Fitting a nanobody to a cyclophilin-like domain

How do you grip a surface that mixes exposed backbone, oily side chains and charges? The backbone needs hydrogen-bond partners, the oily groups need cover, and the charges are costly to bury. That is the problem posed by this site on a cyclophilin TM1367-like domain-containing protein from a Candidatus Helarchaeota archaeon. Every structure and outcome here comes from computational prediction, with nothing measured.

Target: MVRTKAPRTVERILAKLPVTGRVSKQQHQLNLTIGIKMGKEKATAQAKAGDIAYWPMGDAISIFLDDMEPYGGINVIGNITSNLDRLMNLRLGTSLKINKK

Starting nanobody: QVQLQESGGGLVQPGGSLRLSCTASESSSSIKGMGWYRQISGKERELVARISFSYPYTDYSDSVKGRFTITRDNTKNTVYLQMNSLKRGDTAVYYCNALLNVDLVFTQIWGQGTQVTVSS

Here is the predicted structure of the unmutated complex.
């Protein structure tokens, strides 16, 4: 079954862009705090490798490098299909900027 | 190091109430949330309730909504789980859990668990 993206979460994130911050990490979950303070929207307890989601407990955009169960569920907003190995090698605290396309 | 200490478990009749408490050993801004999970014998550990320390957000499993309430006492580094209208299906070991963010690393920590038994 294809997981449905979280449209209201996407709208809130787009309204906040561009966002710059330092990467935090949890197991195979990379996080960038975004500050939209949303709850769950079409949330799932199961992340899959490549998922991009909003993570309410961390108030962050999260990228999942492996299948895992996040703390608190996640609102999936997209995915990455390549370069996961490079993301695995990012140093903790690296500054990242997220823009609109 | 943060350690979690649970208390309040025990034996109760169906329809009864219990209040669990969980205290973090140190006051720490690193704690981003705390909660309760339970493990029913023969099953995987499952969410019961959790509460954010950063903004007003609580999360309950469907099986406990309306019966259980999680609250936080900021002055004591303590969260409580008020369990009302208990059913035999609520029998489990209840584990306190906390999400920490220390130096840009999120980790979860767990208590030792407390037994709740609902039996007539």
């Amino acid at each position: 079954m294809v997981r449905t993206k979280a449209p209201r979460t996407v709208e809130r994130i787009l309204a906040k862009l561009p966002v710059t911050g330092r990467v935090s990490k949890q197991q195979h979950q990379l996080n960038l705090t975004i500050g939209i303070k949303m709850g769950k929207e079409k949330a799932t307890a199961q992340a899959k490798a490549g998922d991009i989601a909003y993570w309410p407990m961390g108030d962050a955009i999260s990228i999942f490098l492996d299948d895992m169960e996040p703390y608190g569920g996640i609102n999936v907003i997209g995915n990455i299909t390549s370069n996961l190995d490079r993301l695995m090698n990012l140093r903790l605290g690296t500054s990242l900027k997220i823009n609109k396309k | 190091q943060v350690q979690l200490q649970e208390s309040g478990g025990g034996l109760v009749q169906p329809g009864g109430s219990l209040r669990l408490s969980c205290t973090a050993s140190e006051s720490s801004s690193s704690i981003k949330g705390m909660g309760w999970y339970r493990q029913i014998s023969g099953k995987e550990r499952e969410l019961v309730a959790r509460i954010s320390f950063s903004y007003p957000y609580t999360d309950y499993s469907d099986s406990v909504k309306g019966r259980f309430t999680i609250t936080r006492d900021n002055t004591k580094n303590t969260v409580y789980l008020q369990m009302n209208s208990l059913k035999r299906g609520d029998t489990a070991v209840y584990y306190c859990n906390a999400l920490l963010n220390v130096d840009l690393v999120f980790t979860q920590i767990w208590g030792q668990g407390t037994q709740v038994t609902v039996s007539s």

Numbering runs sequentially along each chain. Every swap is in the binder, and each mutant is compared with the parent sequence, the best design up to that point.

1. Q: The binder's F106, in CDR3, rests against target S24, Q26 and W55 and makes a backbone hydrogen bond with K25. What would you anticipate from F106T?

A: A predicted decline, with no reliable pose. Threonine is probably too small to replace the ring.

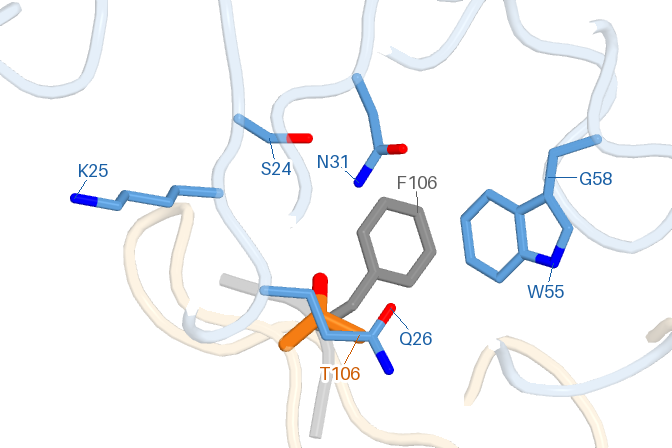
F106T near target S24, K25, Q26 and W55, with the old side chain gray, the new one orange and target residues blue. Each close-up shows one of several predicted models, with close polar atoms joined by dashes; the text follows the consensus of the predictions, so the two can differ.

2. Q: Binder Y55, in CDR2, touches target K37 and hydrogen-bonds to the P56 backbone. In CDR3, L104 contacts target R22, S24 and L92 and pairs with the K25 backbone. Does Y55F/L104Y strengthen or weaken the complex?

A: It is predicted to strengthen it, and both swaps carry forward. F55 loses the hydrogen bond but packs against target K37, M38 and P56. Y104 adds target G93, and binder Y57 gains P56. Broader packing may explain the gain, though neither swap can be credited alone.

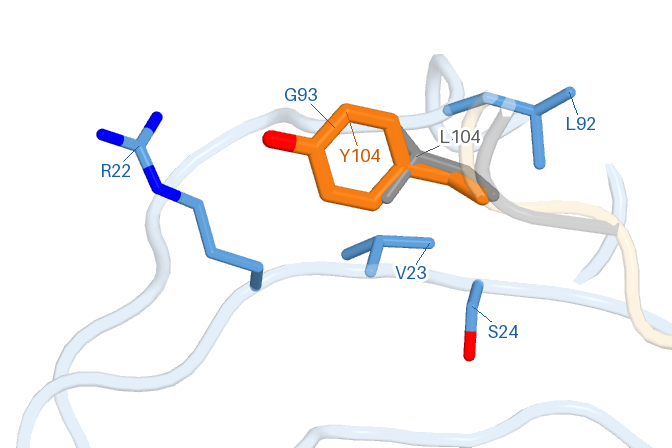
L104Y beside target R22, S24, L92 and G93.

3. Q: Binder G33, in CDR1, only grazes target M57 and Y71. How would you rate G33Y?

A: Very harmful, by prediction, and no dependable pose emerges. There may be no room for a ring here.

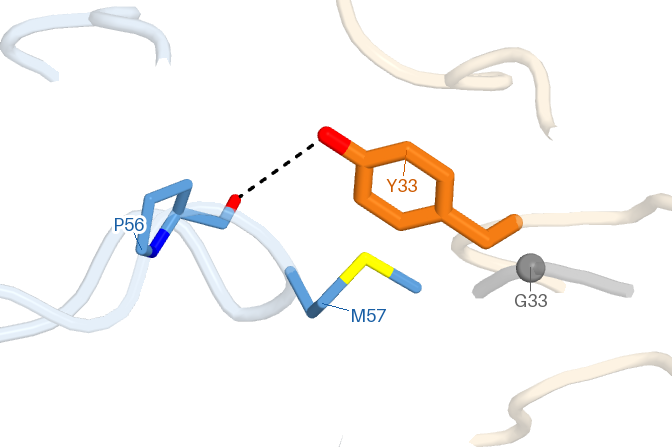
G33Y beside target P56 and M57.

4. Q: In CDR3, L99 lies against target W55 and Y71, while F106 covers S24, Q26 and W55. Would you expect L99N/F106L to loosen the hold?

A: Yes, the modelled hold loosens greatly, and the pose is uncertain. One swap adds polarity and the other removes a ring, so either could spoil the packing around target W55.

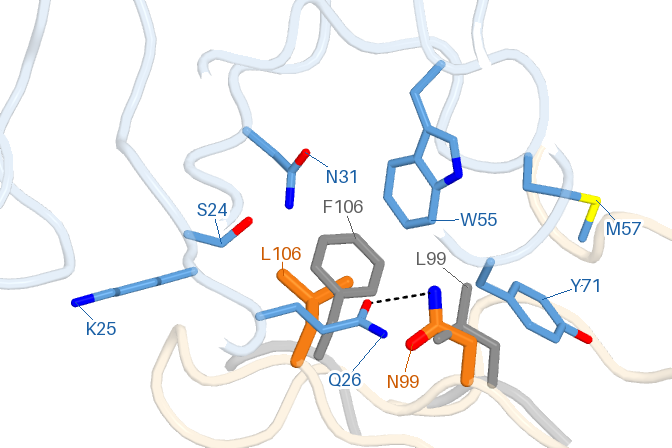
L99N/F106L near target S24, Q26, W55 and Y71.

5. Q: Binder S52, in CDR2, touches target M57, and F106 sits against the target's S24–Q26 strand. What do you anticipate from S52T/F106H?

A: A steep predicted decline, without a trustworthy pose. Histidine's smaller, more polar ring may fit poorly, or threonine's extra methyl may crowd the site.

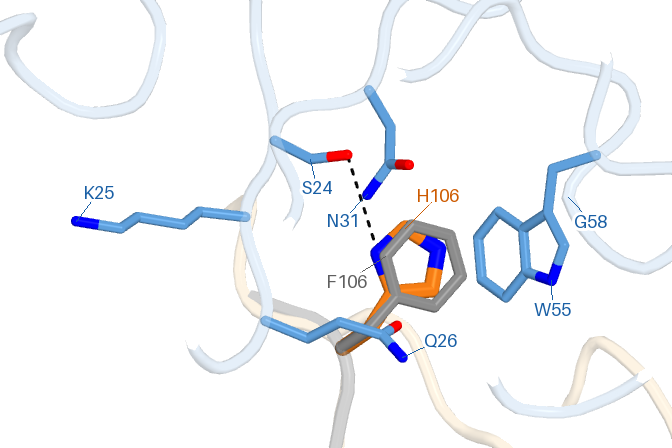
F106H near target S24, K25, Q26 and W55.

6. Q: Binder G33 brushes target M57 and Y71, and L99 contacts W55 and Y71. Does G33F/L99I strengthen or weaken the complex?

A: It weakens it sharply in the prediction, leaving the pose unresolved. The ring at 33 is a likely culprit, given G33Y, but isoleucine's different branching could contribute.

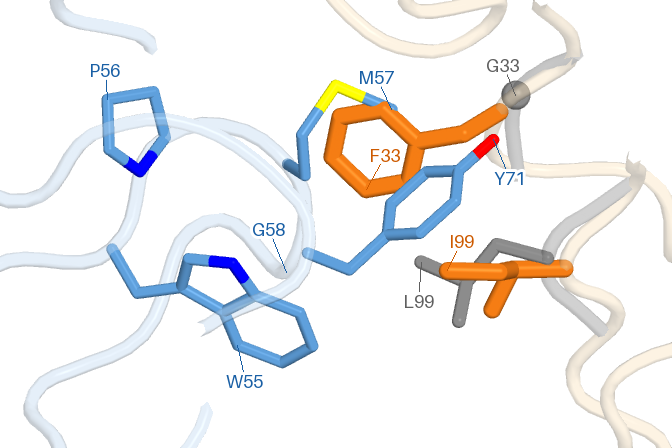
G33F/L99I laid onto the earlier design's pose, near target W55, M57 and Y71.

7. Q: Binder R50, in CDR2, contacts target Y71 and G72, while F106 bonds to the K25 backbone and touches S24, Q26 and W55. How does R50W/F106P rate?

A: Harmful, most likely. W50 touches target M57 instead, and P106 keeps only W55. Elsewhere the binder gains contacts at L99 and W110 but loses some at S52, F55 and Y57. Proline has no backbone NH, which may explain the lost K25 bond, but the tryptophan could share the blame.

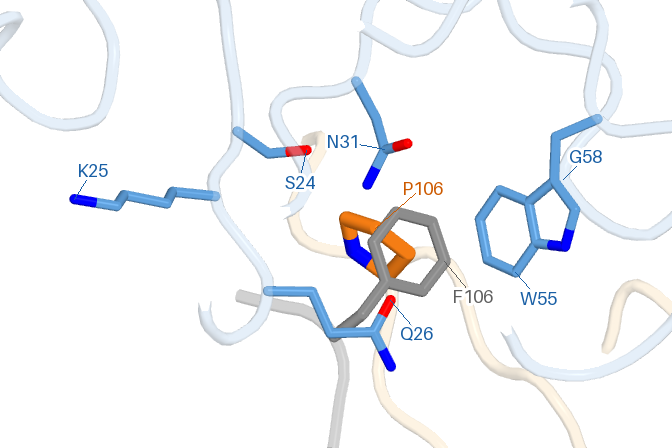
F106P near target S24, K25, Q26 and W55.

8. Q: Binder Q108, in CDR3, leans on target Y71. Would Q108M loosen the hold?

A: Yes, it is predicted to loosen. M108 still meets Y71, and binder F106 gains target N31, so the contacts don't explain the loss.

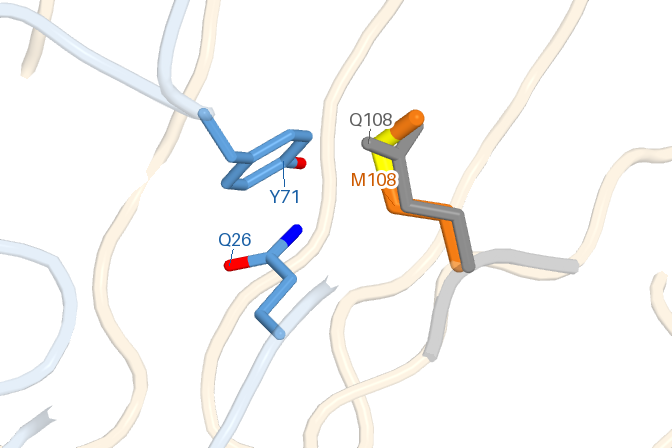
Q108M beside target Q26 and Y71.

9. Q: Binder Y57, in CDR2, spans target G39, K40, P56 and M57, and F106 lies against S24, Q26 and W55. What would you expect of Y57K/F106M?

A: A large computed decline, with no credible pose. Two rings give way to flexible chains, and the new lysine might also repel target K40.

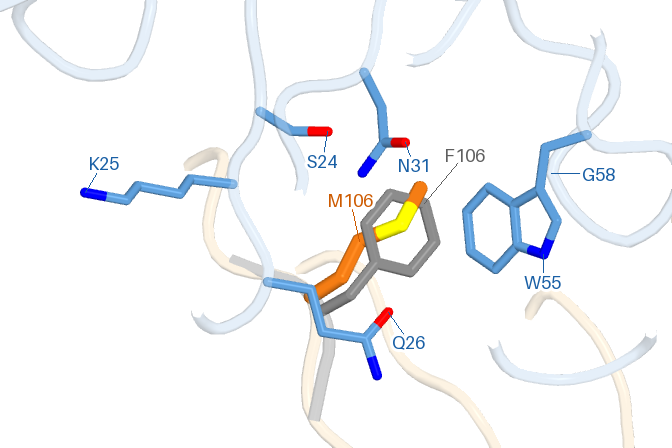
F106M near target S24, K25, Q26 and W55.

10. Q: Binder R50 sits against target Y71 and G72. Does R50L strengthen or weaken the complex?

A: The model says it strengthens it, and L50 joins the parent sequence. Leucine contacts target M57 and Y71, while binder F106 picks up N31. A compact nonpolar group probably suits these neighbors better than a long, charged one.

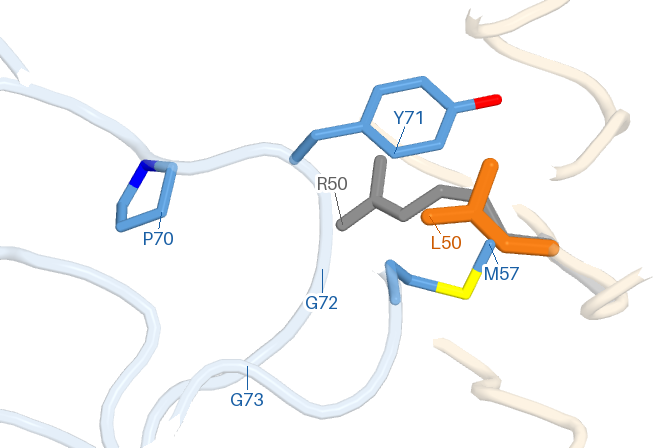
R50L beside target M57, Y71 and G72.

11. Q: Binder G33 skims target M57 and Y71. In CDR2, D59 forms a salt bridge with target K40 and a hydrogen bond to the G73 backbone. How would you rate G33K/D59E?

A: Very harmful, most likely, and the pose cannot be trusted. Lysine may crowd position 33, or glutamate's extra length may misplace the charge.

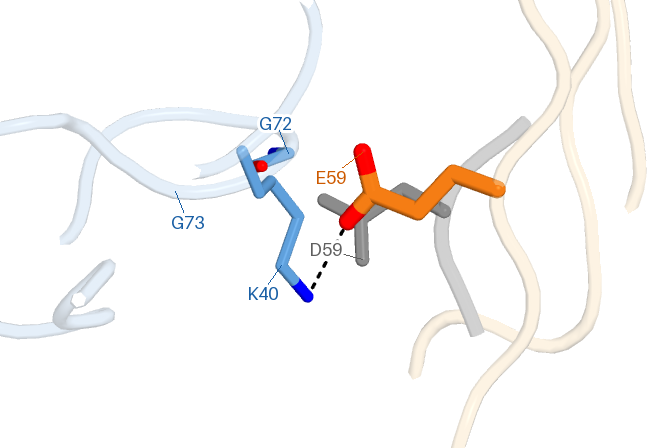
D59E beside target K40, G72 and G73.

12. Q: Binder Y104 now contacts target R22, S24 and G93 and the K25 backbone, while V105 hardly reaches K25 and L92. Would Y104W/V105I loosen the hold?

A: No, the predicted hold is about the same, and the parent sequence stays. W104 keeps the old contacts and both new residues touch target L92, apparently to little net benefit.

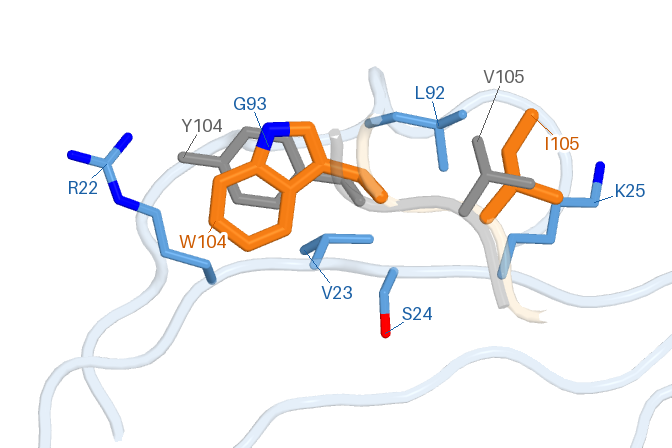
Y104W/V105I near target R22, S24, L92 and G93.

13. Q: Binder L50 contacts target M57 and Y71, which G33 only brushes. What do you anticipate from G33Q/L50I?

A: A severe predicted decline, with no reliable pose. Every mutant that enlarges G33 has fared this way, which points to the glutamine without clearing the isoleucine.

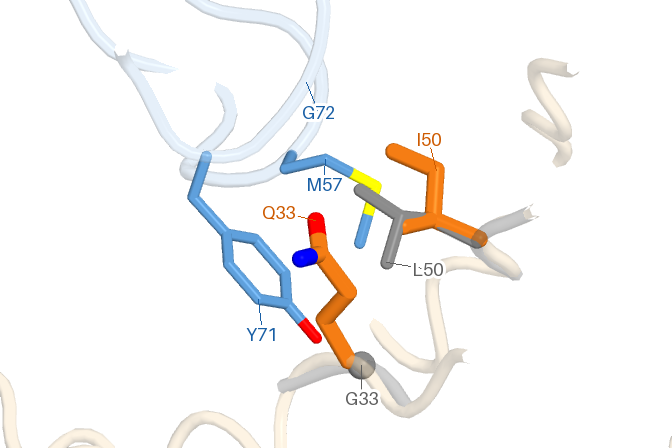
G33Q/L50I laid onto the earlier design's pose, near target M57, Y71 and G72.

14. Q: Binder F106 now touches target S24, Q26, N31, W55 and G58 and pairs with the K25 backbone. Does F106W strengthen or weaken the complex?

A: It is predicted to strengthen it, and W106 is kept. Tryptophan gives up target N31 but retains the rest, packs against K25 and hydrogen-bonds to S24. Binder Y104 also regains target L92. A broad ring that can donate a hydrogen bond seems to suit this partly polar patch.

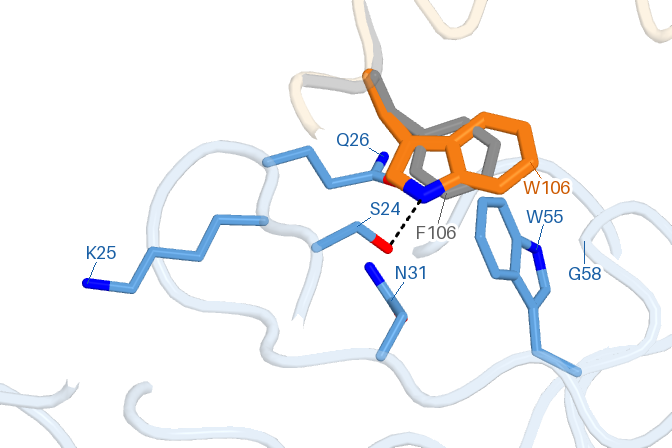
F106W near target S24, K25, Q26, W55 and G58.

15. Q: In CDR3, N101 has no lasting target contact, and V105 only grazes target K25 and L92. How does N101L/V105L rate?

A: Beneficial, most likely, and both swaps enter the parent sequence. L101 just brushes target S24, and L105 stays as marginal as valine, so the contacts leave this gain unexplained.

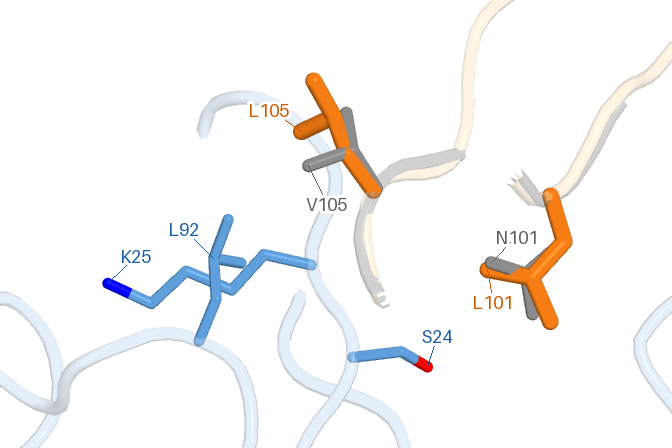
N101L/V105L near target S24, K25 and L92.

16. Q: Binder Q108 still rests on target Y71. Would you expect Q108Y to loosen the hold?

A: Yes, the computed hold loosens. Y108 keeps Y71 and hydrogen-bonds to target Q26, and binder L99 gains M57. As with methionine here, the added contacts offer no reason for the decline.

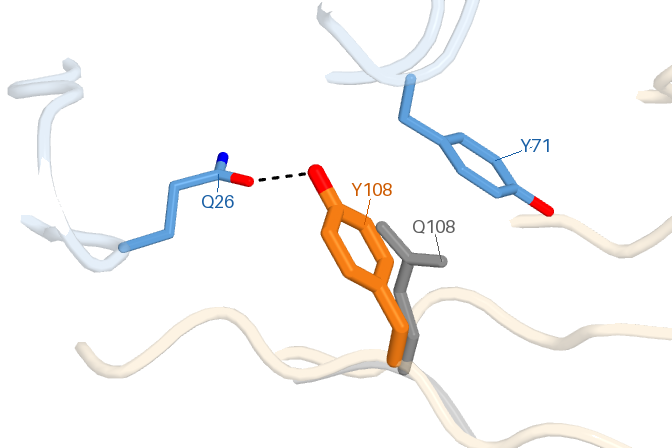
Q108Y beside target Q26 and Y71.

17. Q: Binder L50 lies against target M57 and Y71. What would you anticipate from L50V?

A: Essentially no predicted change, so leucine stays. Valine reaches the same two residues, suggesting that a smaller nonpolar side chain is enough.

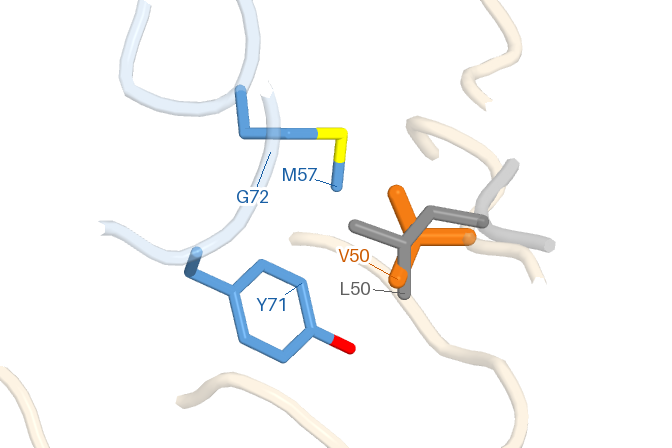
L50V beside target M57, Y71 and G72.

18. Q: Binder Y104 covers target R22, S24, L92 and G93, while L105 lightly touches K25 and L92. Does Y104N/L105Y strengthen or weaken the complex?

A: It is predicted to weaken it. N104 keeps its bond to the target's K25 backbone but loses R22 and G93. Y105 contacts target K25 and Q26 and hydrogen-bonds to the Q27 backbone. Those gains may not repay the lost ring at 104, though the two effects can't be separated.

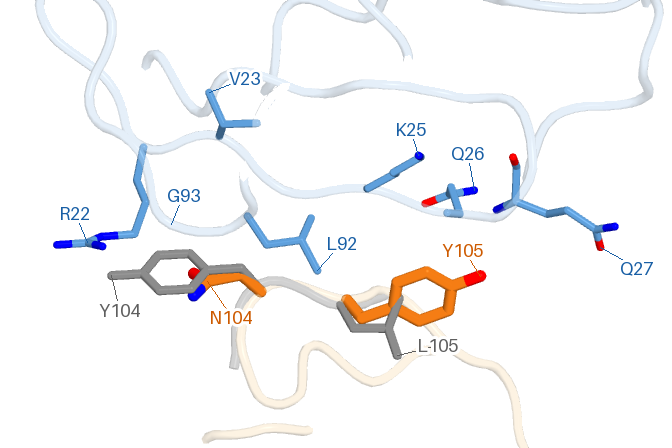
Y104N/L105Y near target R22, K25, Q26, Q27 and G93.

The best design overall is mutant 15, carrying R50L/Y55F/N101L/L104Y/V105L/F106W. Its predicted binding is far better than the starting nanobody's, and its interface is modelled with confidence.

Final nanobody: QVQLQESGGGLVQPGGSLRLSCTASESSSSIKGMGWYRQISGKERELVALISFSFPYTDYSDSVKGRFTITRDNTKNTVYLQMNSLKRGDTAVYYCNALLLVDYLWTQIWGQGTQVTVSS

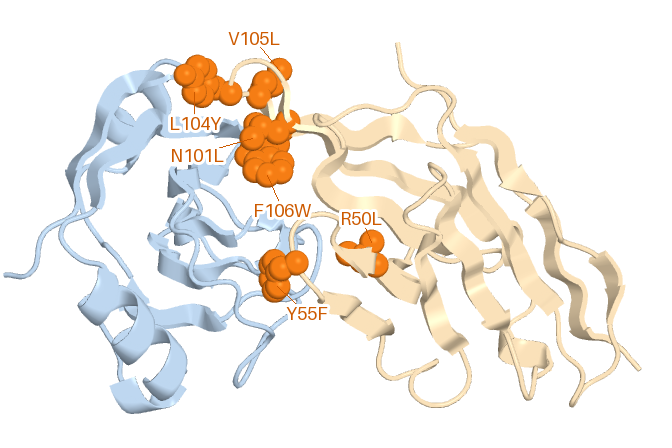
The whole final complex, with the target pale blue, the binder pale orange and side chains that differ from the start as orange spheres.

So what does this target want? The predictions favor a CDR3 that pairs with the target's K25 backbone through binder positions 104 and 106, with large aromatics at both. Tryptophan does best at 106. At 104, tyrosine and tryptophan look comparable, although each was tried alongside another swap.

Around target W55, M57 and Y71, the models favor compact nonpolar side chains: leucine or valine at binder position 50, and the original L99. Binder N97 hydrogen-bonds to target Y71, and glutamine at 108 beats both alternatives tried. In CDR2, the best design lays F55 and Y57 over the target's K37–K40 loop and P56, with D59 meeting the charge of K40. Leucines at 101 and 105 help as a pair, for unclear reasons.

The predictions argue against enlarging binder G33, shrinking the ring at 106, or choosing a swap just because it adds contacts.